# A nanobody against a halobacterial Hsp20

The target is the heat-shock protein Hsp20 from Halobacteria, possibly a single domain of it: MTLREIGRSVGGAVLERIGRAASKVQESKPLPADVLESDDAYLVVFDAPGATGSDVQVRYADGAVLVRIDRFRDFREGYEMLFPGRGLSLDGRADLPADAVVDAEEASATLTEHGTLQVRVPKRTEQPTEADSQPAET

The starting binder is a nanobody of 118 residues: QVKLEESGGGLVQAGGSLRLSCAASGSTSRLNNMGWFRQAPGKEREFVADISLSFSGPYYADSVKGRFTIYRDNYKNTVYLQMNSLKPEDTAVYYCNAREFGDRDGYWGQGTQVTVSS

Predicted structure:
Amino acid sequence: MTLREIGRSVGGAVLERIGRAASKVQESKPLPADVLESDDAYLVVFDAPGATGSDVQVRYADGAVLVRIDRFRDFREGYEMLFPGRGLSLDGRADLPADAVVDAEEASATLTEHGTLQVRVPKRTEQPTEADSQPAET
Amino acid sequence: QVKLEESGGGLVQAGGSLRLSCAASGSTSRLNNMGWFRQAPGKEREFVADISLSFSGPYYADSVKGRFTIYRDNYKNTVYLQMNSLKPEDTAVYYCNAREFGDRDGYWGQGTQVTVSS
């Protein structure tokens, strides 16, 4: 214990602070996402590295798919954290096209084994038409 | 603000079934996820199952896949955990957890005891 305290007194404290700062920088950046469209759905694909299903929250609001990932560092017995550089609380947002009409209650999310989060948002099959919000011309 | 009430725990023989319920009350309109954790004596609390109240798509711990099913009612304020093929190692206090979007800790129930006897 005492020798570790001496060996870590300056360098270890600095590394830990730099790591926490790097973690916060990652947490401040939105998760990258692709938005795709088919005849019957939109598909949003987020990067979701290191997340399990319990870490993920997905929501549809204001014409956008919102994602929150709250992941954990798996601590292994016998190891000490020297540089906590990975962000743990990650956010993503993907706006769908402004004229999208979707059935959000039928949306689904799949976390792939490759670390992507795929959110499928079906289109409504019978759109409440609307000359309402976005005329087709310009 | 949000209160969670678990019910349905009890004593059951191995191979039996139980259904846990968790009802949320109070300011529930912002809840996004509800799920279950469990804690056996002398062990850390562990994840069991979770479900989004906005999307279908339940998630399970590997140790309970195929035996437990989490689902919600049409009101979205109550979730159930159907526990089938129970084993003595499922013995634990089961806690309901509900989280608003972006809130990692959320709200916790008082817990309900599940005891599986051999």

Both chains are numbered sequentially, so nanobody positions do not follow a standard antibody scheme. Nothing here is measured in a lab: the structures are computed, and so is the verdict on every substitution.

The site is built mostly from strands. On the target, V56 through Y60 run through its middle. To one side lie L66 through D70 and the loop residues R71 and F72, and to the other lie A107 through L111, L117 and V119. Target G53 and S54 sit in a helical stretch nearby.

In the starting model, the binder's F55 in CDR2 lies against target V58, R59, Y60, A107, S108 and V119. In CDR3, binder F101 covers target Q57 to R59 and L66 to R68, while binder R104 reaches target D70, R71 and F72. Binder N33 in CDR1 and the CDR3 backbone hydrogen-bond to target Q57.

Each round modifies the best design so far, which we call the reference, and is judged against it. Substitutions always refer to the binder.

## CDR2 and the target's strands

We begin with L31I/F55I/F101P, and the predicted effect is negative. Binder L31, in CDR1, has no lasting contact to lose, but F55 and F101 both cover broad patches of the target. The variant cannot be placed with confidence, so we have no new contacts to inspect. Removing both aromatic rings may cost too much packing, and proline also constrains the CDR3 backbone, but we cannot separate the three changes. The starting design remains the reference.

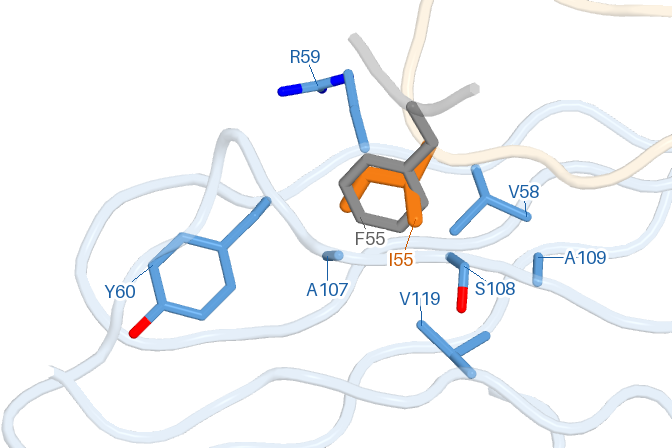
F55I near target V58, R59, Y60 and V119, with the old side chain in gray, the new one in orange and target residues in blue. Each close-up shows one of several predicted models, with close polar atoms joined by dashes; some don't hold up in repeat predictions, and the text doesn't count them.

Next comes G57F, in CDR2, and it gives a predicted gain. The binder's glycine has no side chain and makes no consistent contact, whereas phenylalanine settles against target V56 and A109. The likely explanation is that the ring covers nonpolar surface that was going unused. G57F joins the reference.

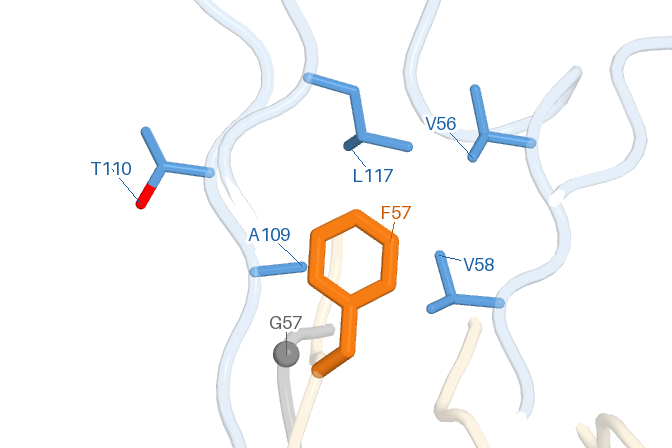
G57F with target V56, V58, A109, T110 and L117.

S54N, also in CDR2, is favored by the calculation. The binder's serine only grazes target V58, A104 and E105, and the asparagine only grazes A104, so the contacts do not explain the improvement. We carry S54N forward together with G57F.

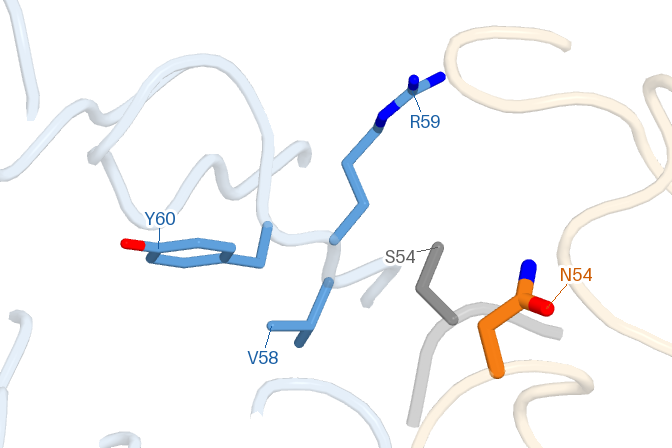
S54N with target V58, R59 and Y60.

## CDR3 and the surface around target Q57

R99L/F101Q/R104K brings a large predicted loss. All three positions are in CDR3. In the reference, binder R99 just brushes target S54 and Q57, F101 lies across the strands, and R104 rests on target D70 and F72, with a salt bridge to D70. No reliable binding mode emerges for the variant. Lysine keeps the positive charge at 104, whereas glutamine replaces a flat hydrophobic ring with a flexible polar group. That makes position 101 a suspect, though this round does not isolate it. We keep none of the three.

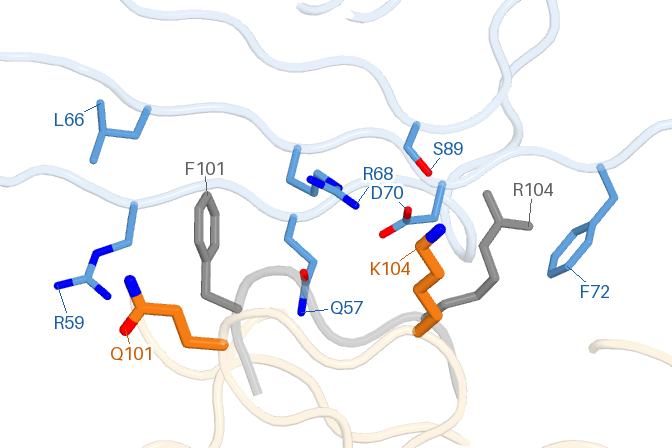
F101Q and R104K, overlaid on the reference pose, with target Q57, R59, L66, R68, D70 and F72.

For D50N/F57Y/F101R, the predicted effect is strongly negative. Binder D50, in CDR2, has no regular partner on the target. Binder F57 now lies among target V56, V58, A109, T110, L111 and L117, a largely nonpolar patch where a tyrosine hydroxyl might be hard to accommodate. Arginine at binder 101 would bring a positive charge close to target R59 and R68. Either could hurt, but the variant's placement is too uncertain to check, and the reference stands.

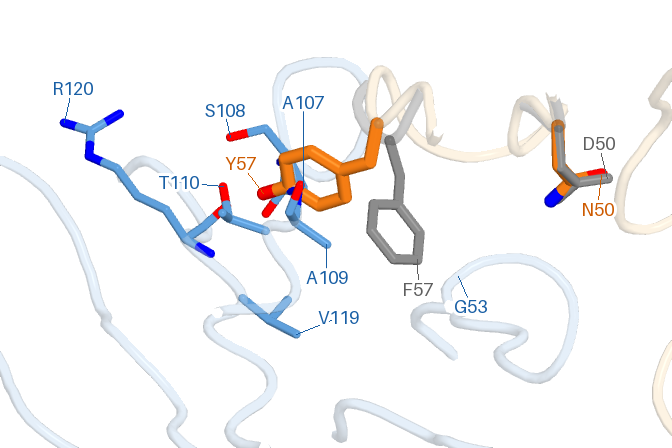
F57Y and D50N, overlaid on the reference pose, with target G53, A107, S108, A109, T110 and V119.

The calculation strongly disfavors R99K/F101P/D103S. Binder R99 and D103 make only glancing contact, both with target Q57 and R99 with S54 as well, so the obvious packing at stake belongs to F101. Again the model finds no convincing way to seat the nanobody, and we discard the variant. Every design that has replaced F101 so far has lost ground, although always with other changes alongside.

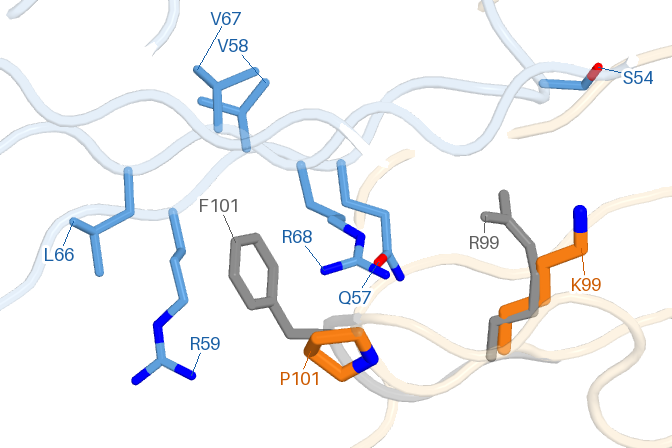
F101P and R99K, overlaid on the reference pose, with target S54, Q57, R59, L66 and R68.

With D103N alone, the predicted effect is neutral. Aspartate and asparagine both skim target Q57. They are similar in shape and differ in charge, which suggests that the negative charge at this CDR3 position contributes little. The reference keeps D103.

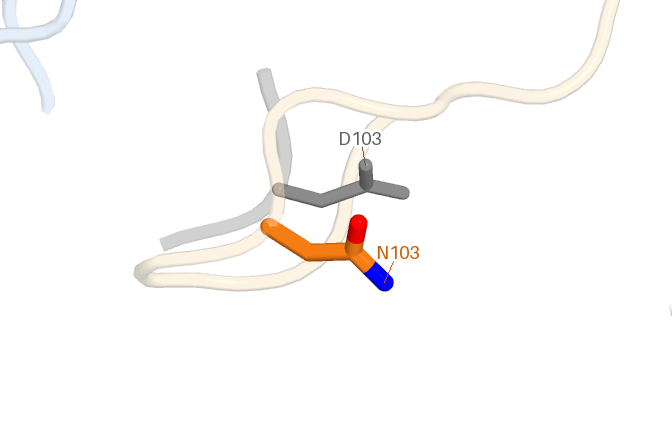
D103N, with no target residue close enough to be drawn.

R104M also leaves the prediction essentially unchanged. The binder's arginine lies against target D70 and F72 and forms a salt bridge with D70, while methionine retains only the packing against D70. A salt bridge looks important in a model, but an exposed one competes with water and may add little overall. That could be the case here. Without a gain, R104 stays.

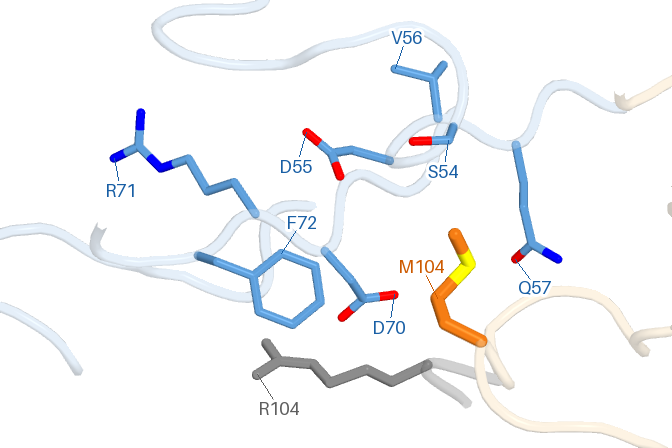
R104M with target Q57, D70, R71 and F72.

## CDR1 and CDR2 along target G53 to R59

N33S, in CDR1, produces a large predicted loss. The binder's asparagine hydrogen-bonds to target Q57, and the shorter serine hardly reaches it. Elsewhere, binder R99 moves against Q57 and binder F55 loses its packing on target R59. Since this is a single substitution, we can assign the loss to it. The amide probably helps hold the loops in position in this design, and a small hydroxyl cannot stand in for it. We retain N33.

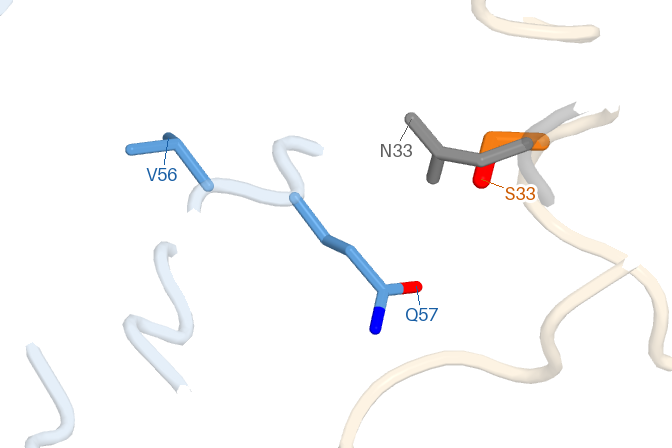
N33S with target V56 and Q57.

Y59I/R99Y/F101V is heavily disfavored by the calculation. Here the nanobody binds in a different pose. Binder position 59, in CDR2, moves from target T52 and G53 to V56, and the new tyrosine at 99 leans on target S54. Valine at 101 keeps no stable contact, so the broad packing of F101 is gone. The new contacts apparently do not make up for it, although any of the three changes could contribute to the shift. The reference is unchanged.

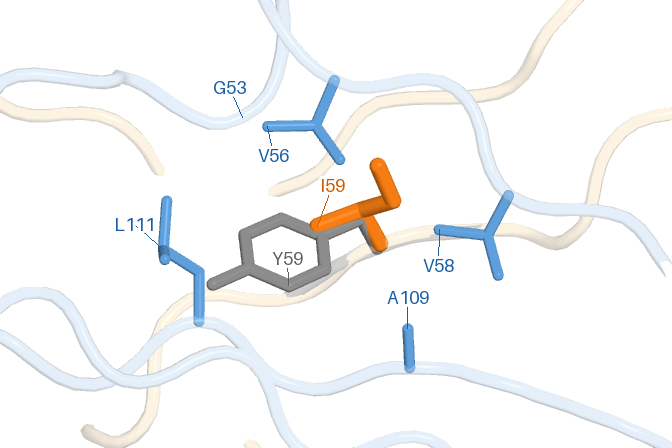
Y59I, with the earlier binder overlaid on the new pose, near target G53, V56, V58 and L111.

For F57V, the predicted effect is negative. The binder's phenylalanine reaches target V56, V58, A109, T110, L111 and L117, while valine touches only S108 and A109. With phenylalanine favored over both glycine and valine, we can infer that this patch needs size and reach as well as nonpolar character. F57 stays.

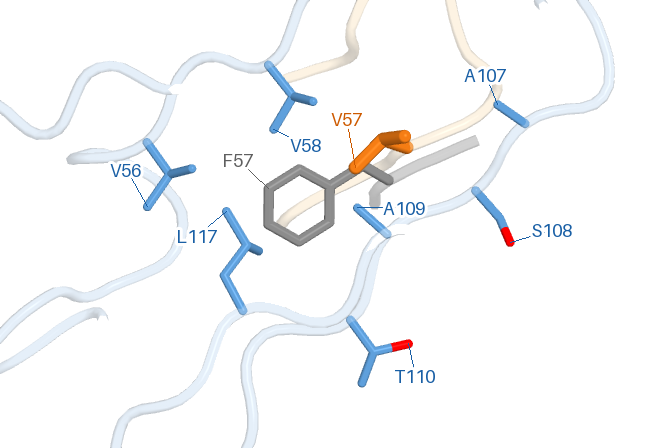
F57V with target V56, V58, S108, A109, T110 and L117.

Y59T gives a predicted gain. The binder's tyrosine rests on target T52 and G53, and threonine keeps only the G53 contact. At the same time, binder N33 and R99 both gain packing against target Q57. Perhaps the smaller side chain lets the nanobody sit closer to the central strand, so that the benefit appears away from the substitution itself. The reference now carries S54N/G57F/Y59T.

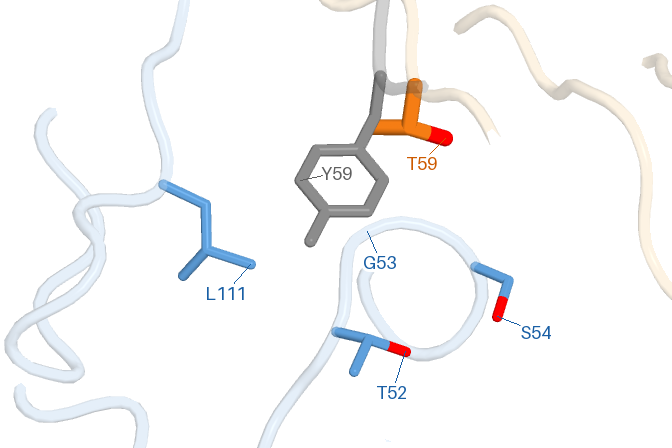
Y59T with target T52, G53, S54 and L111.

With N32Y, in CDR1, we get a large predicted loss. In the reference, binder N32 hydrogen-bonds to the backbone of target V58. The tyrosine variant has no dependable placement on the target. A bond to a backbone demands a particular distance and angle, and a bulky ring probably cannot fit where the short amide does. We keep N32.

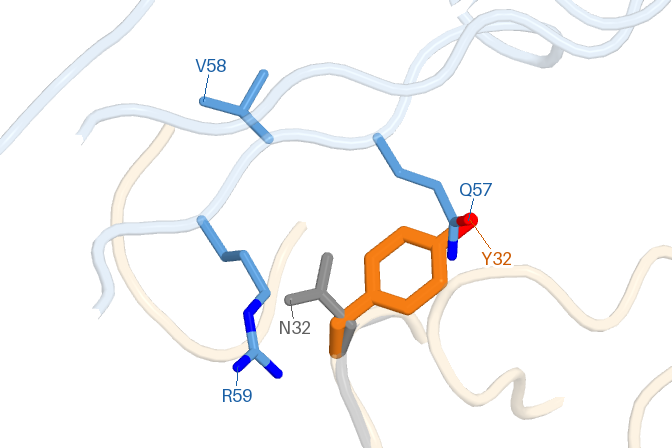
N32Y, overlaid on the reference pose, with target Q57, V58 and R59.

N54Y makes no appreciable difference to the prediction. Both binder side chains make only faint contact with target A104 and E105. In this design the position seems to have room for a ring, but offers little for it to pack against. Asparagine remains in the reference.

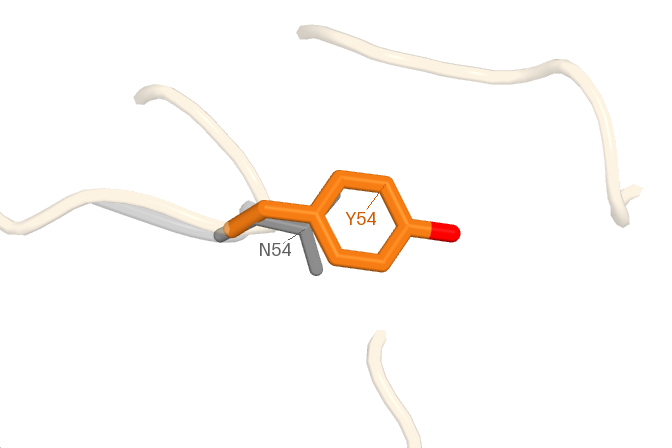
N54Y, with no target residue close enough to be drawn.

## The loops around target V58 and R59

For F55I/P58R/R99K, the predicted effect is positive. Isoleucine at binder 55 keeps the packing against target V58, R59, Y60, A107 and S108 and gives up V119. Binder 58 has no persistent contact as either proline or arginine, and lysine at 99 only brushes target S54 and Q57, where arginine packed against Q57.

The larger changes are among the neighbors. Binder N32 gains a hydrogen bond to target R59, and binder N54 now packs against R59 and bonds to the backbone of target Y60. Meanwhile, binder N33 loses its hydrogen bond and packing with target Q57, and the backbone of binder E100 loses its bond to Q57 too. The polar contacts thus seem to shift along the strand, though we cannot say which substitution is responsible. F55I and R99K each appeared earlier in a losing combination, which shows how little such a combination tells us about any one member. All three enter the reference.

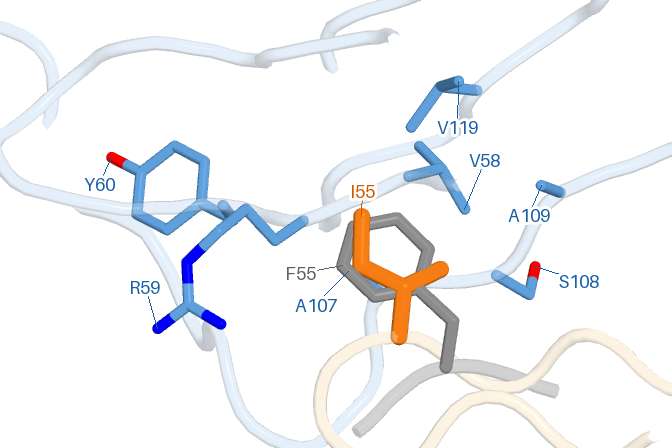
F55I with target V58, R59, Y60, A107, S108 and V119.

N32W/T59L/R104Y is strongly disfavored by the calculation. In the reference, binder N32 bonds to target R59 and the V58 backbone, binder T59 sits against target G53, and binder R104 forms a salt bridge with target D70 and a hydrogen bond to S89. The variant yields no trustworthy pose. Tryptophan at 32 plausibly causes the same trouble as tyrosine, although the other two changes may add to it. None is kept.

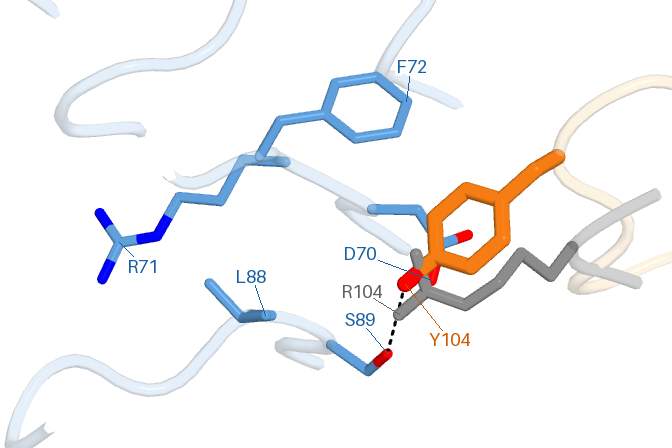
R104Y with target D70, R71, F72, L88 and S89.

N32R/S52T/I55R results in a large predicted loss. Binder S52, in CDR2, only grazes target V58, but N32 and I55 both engage target V58 and R59 directly. The model cannot position this variant confidently. Arginines at both sites would replace a compact amide and a hydrophobic side chain with long, positive groups beside target R59, so crowding and repulsion are reasonable guesses. The reference holds.

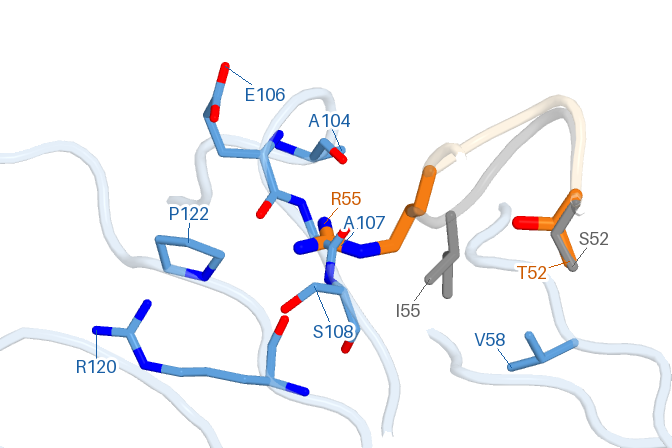
I55R and S52T, overlaid on the reference pose, with target V58, A107, S108 and R120.

## The interface as a whole

The best design carries S54N/F55I/G57F/P58R/Y59T/R99K. It is predicted to be far better than the start, and its interface is modelled with confidence.

Its sequence is: QVKLEESGGGLVQAGGSLRLSCAASGSTSRLNNMGWFRQAPGKEREFVADISLNISFRTYADSVKGRFTIYRDNYKNTVYLQMNSLKPEDTAVYYCNAKEFGDRDGYWGQGTQVTVSS

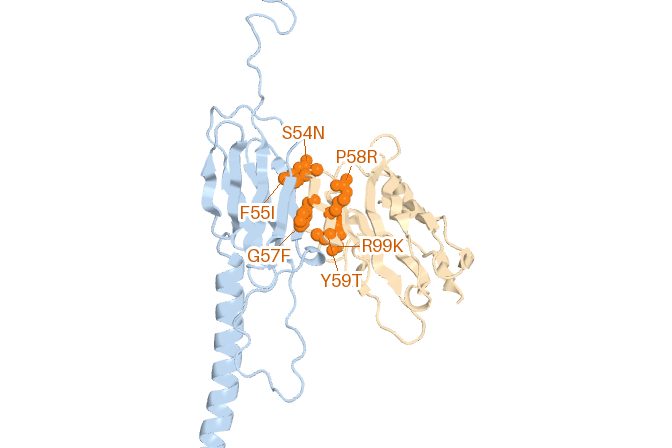
The final complex, with the target in pale blue, the binder in pale orange and the side chains that differ from the start as orange spheres.

So what does this target want? The predictions favor hydrophobic packing on both sides of its V56 to Y60 strand. At binder 57 they favor a large nonpolar ring, which reaches target V56, V58, A109 to L111 and L117. At binder 55, both isoleucine and phenylalanine cover the patch around target V58, Y60 and A107. On the other side, binder F101 spans target Q57 to R59 and L66 to R68. Every variant that replaces it fares worse, though none replaces it alone.

Around that packing, the predictions favor compact polar groups. Binder N32 bonds to target V58 and R59, and binder N54 to the Y60 backbone. The backbone of binder S56 pairs with target A107 and A109, and that of binder G102 and D103 bonds to target Q57. Threonine is preferred to tyrosine at binder 59, beside target G53. Asparagine is preferred to serine at binder 33, although its bond to target Q57 is absent from the final model. The charges at binder 103 and 104 each appear dispensable.

The predictions argue against bulky residues at binder 32, against shrinking 57 or 33, and against giving up the ring at 101. More tentatively, since the evidence comes only from combined substitutions, they argue against new positive charges facing the target's R59 and R68.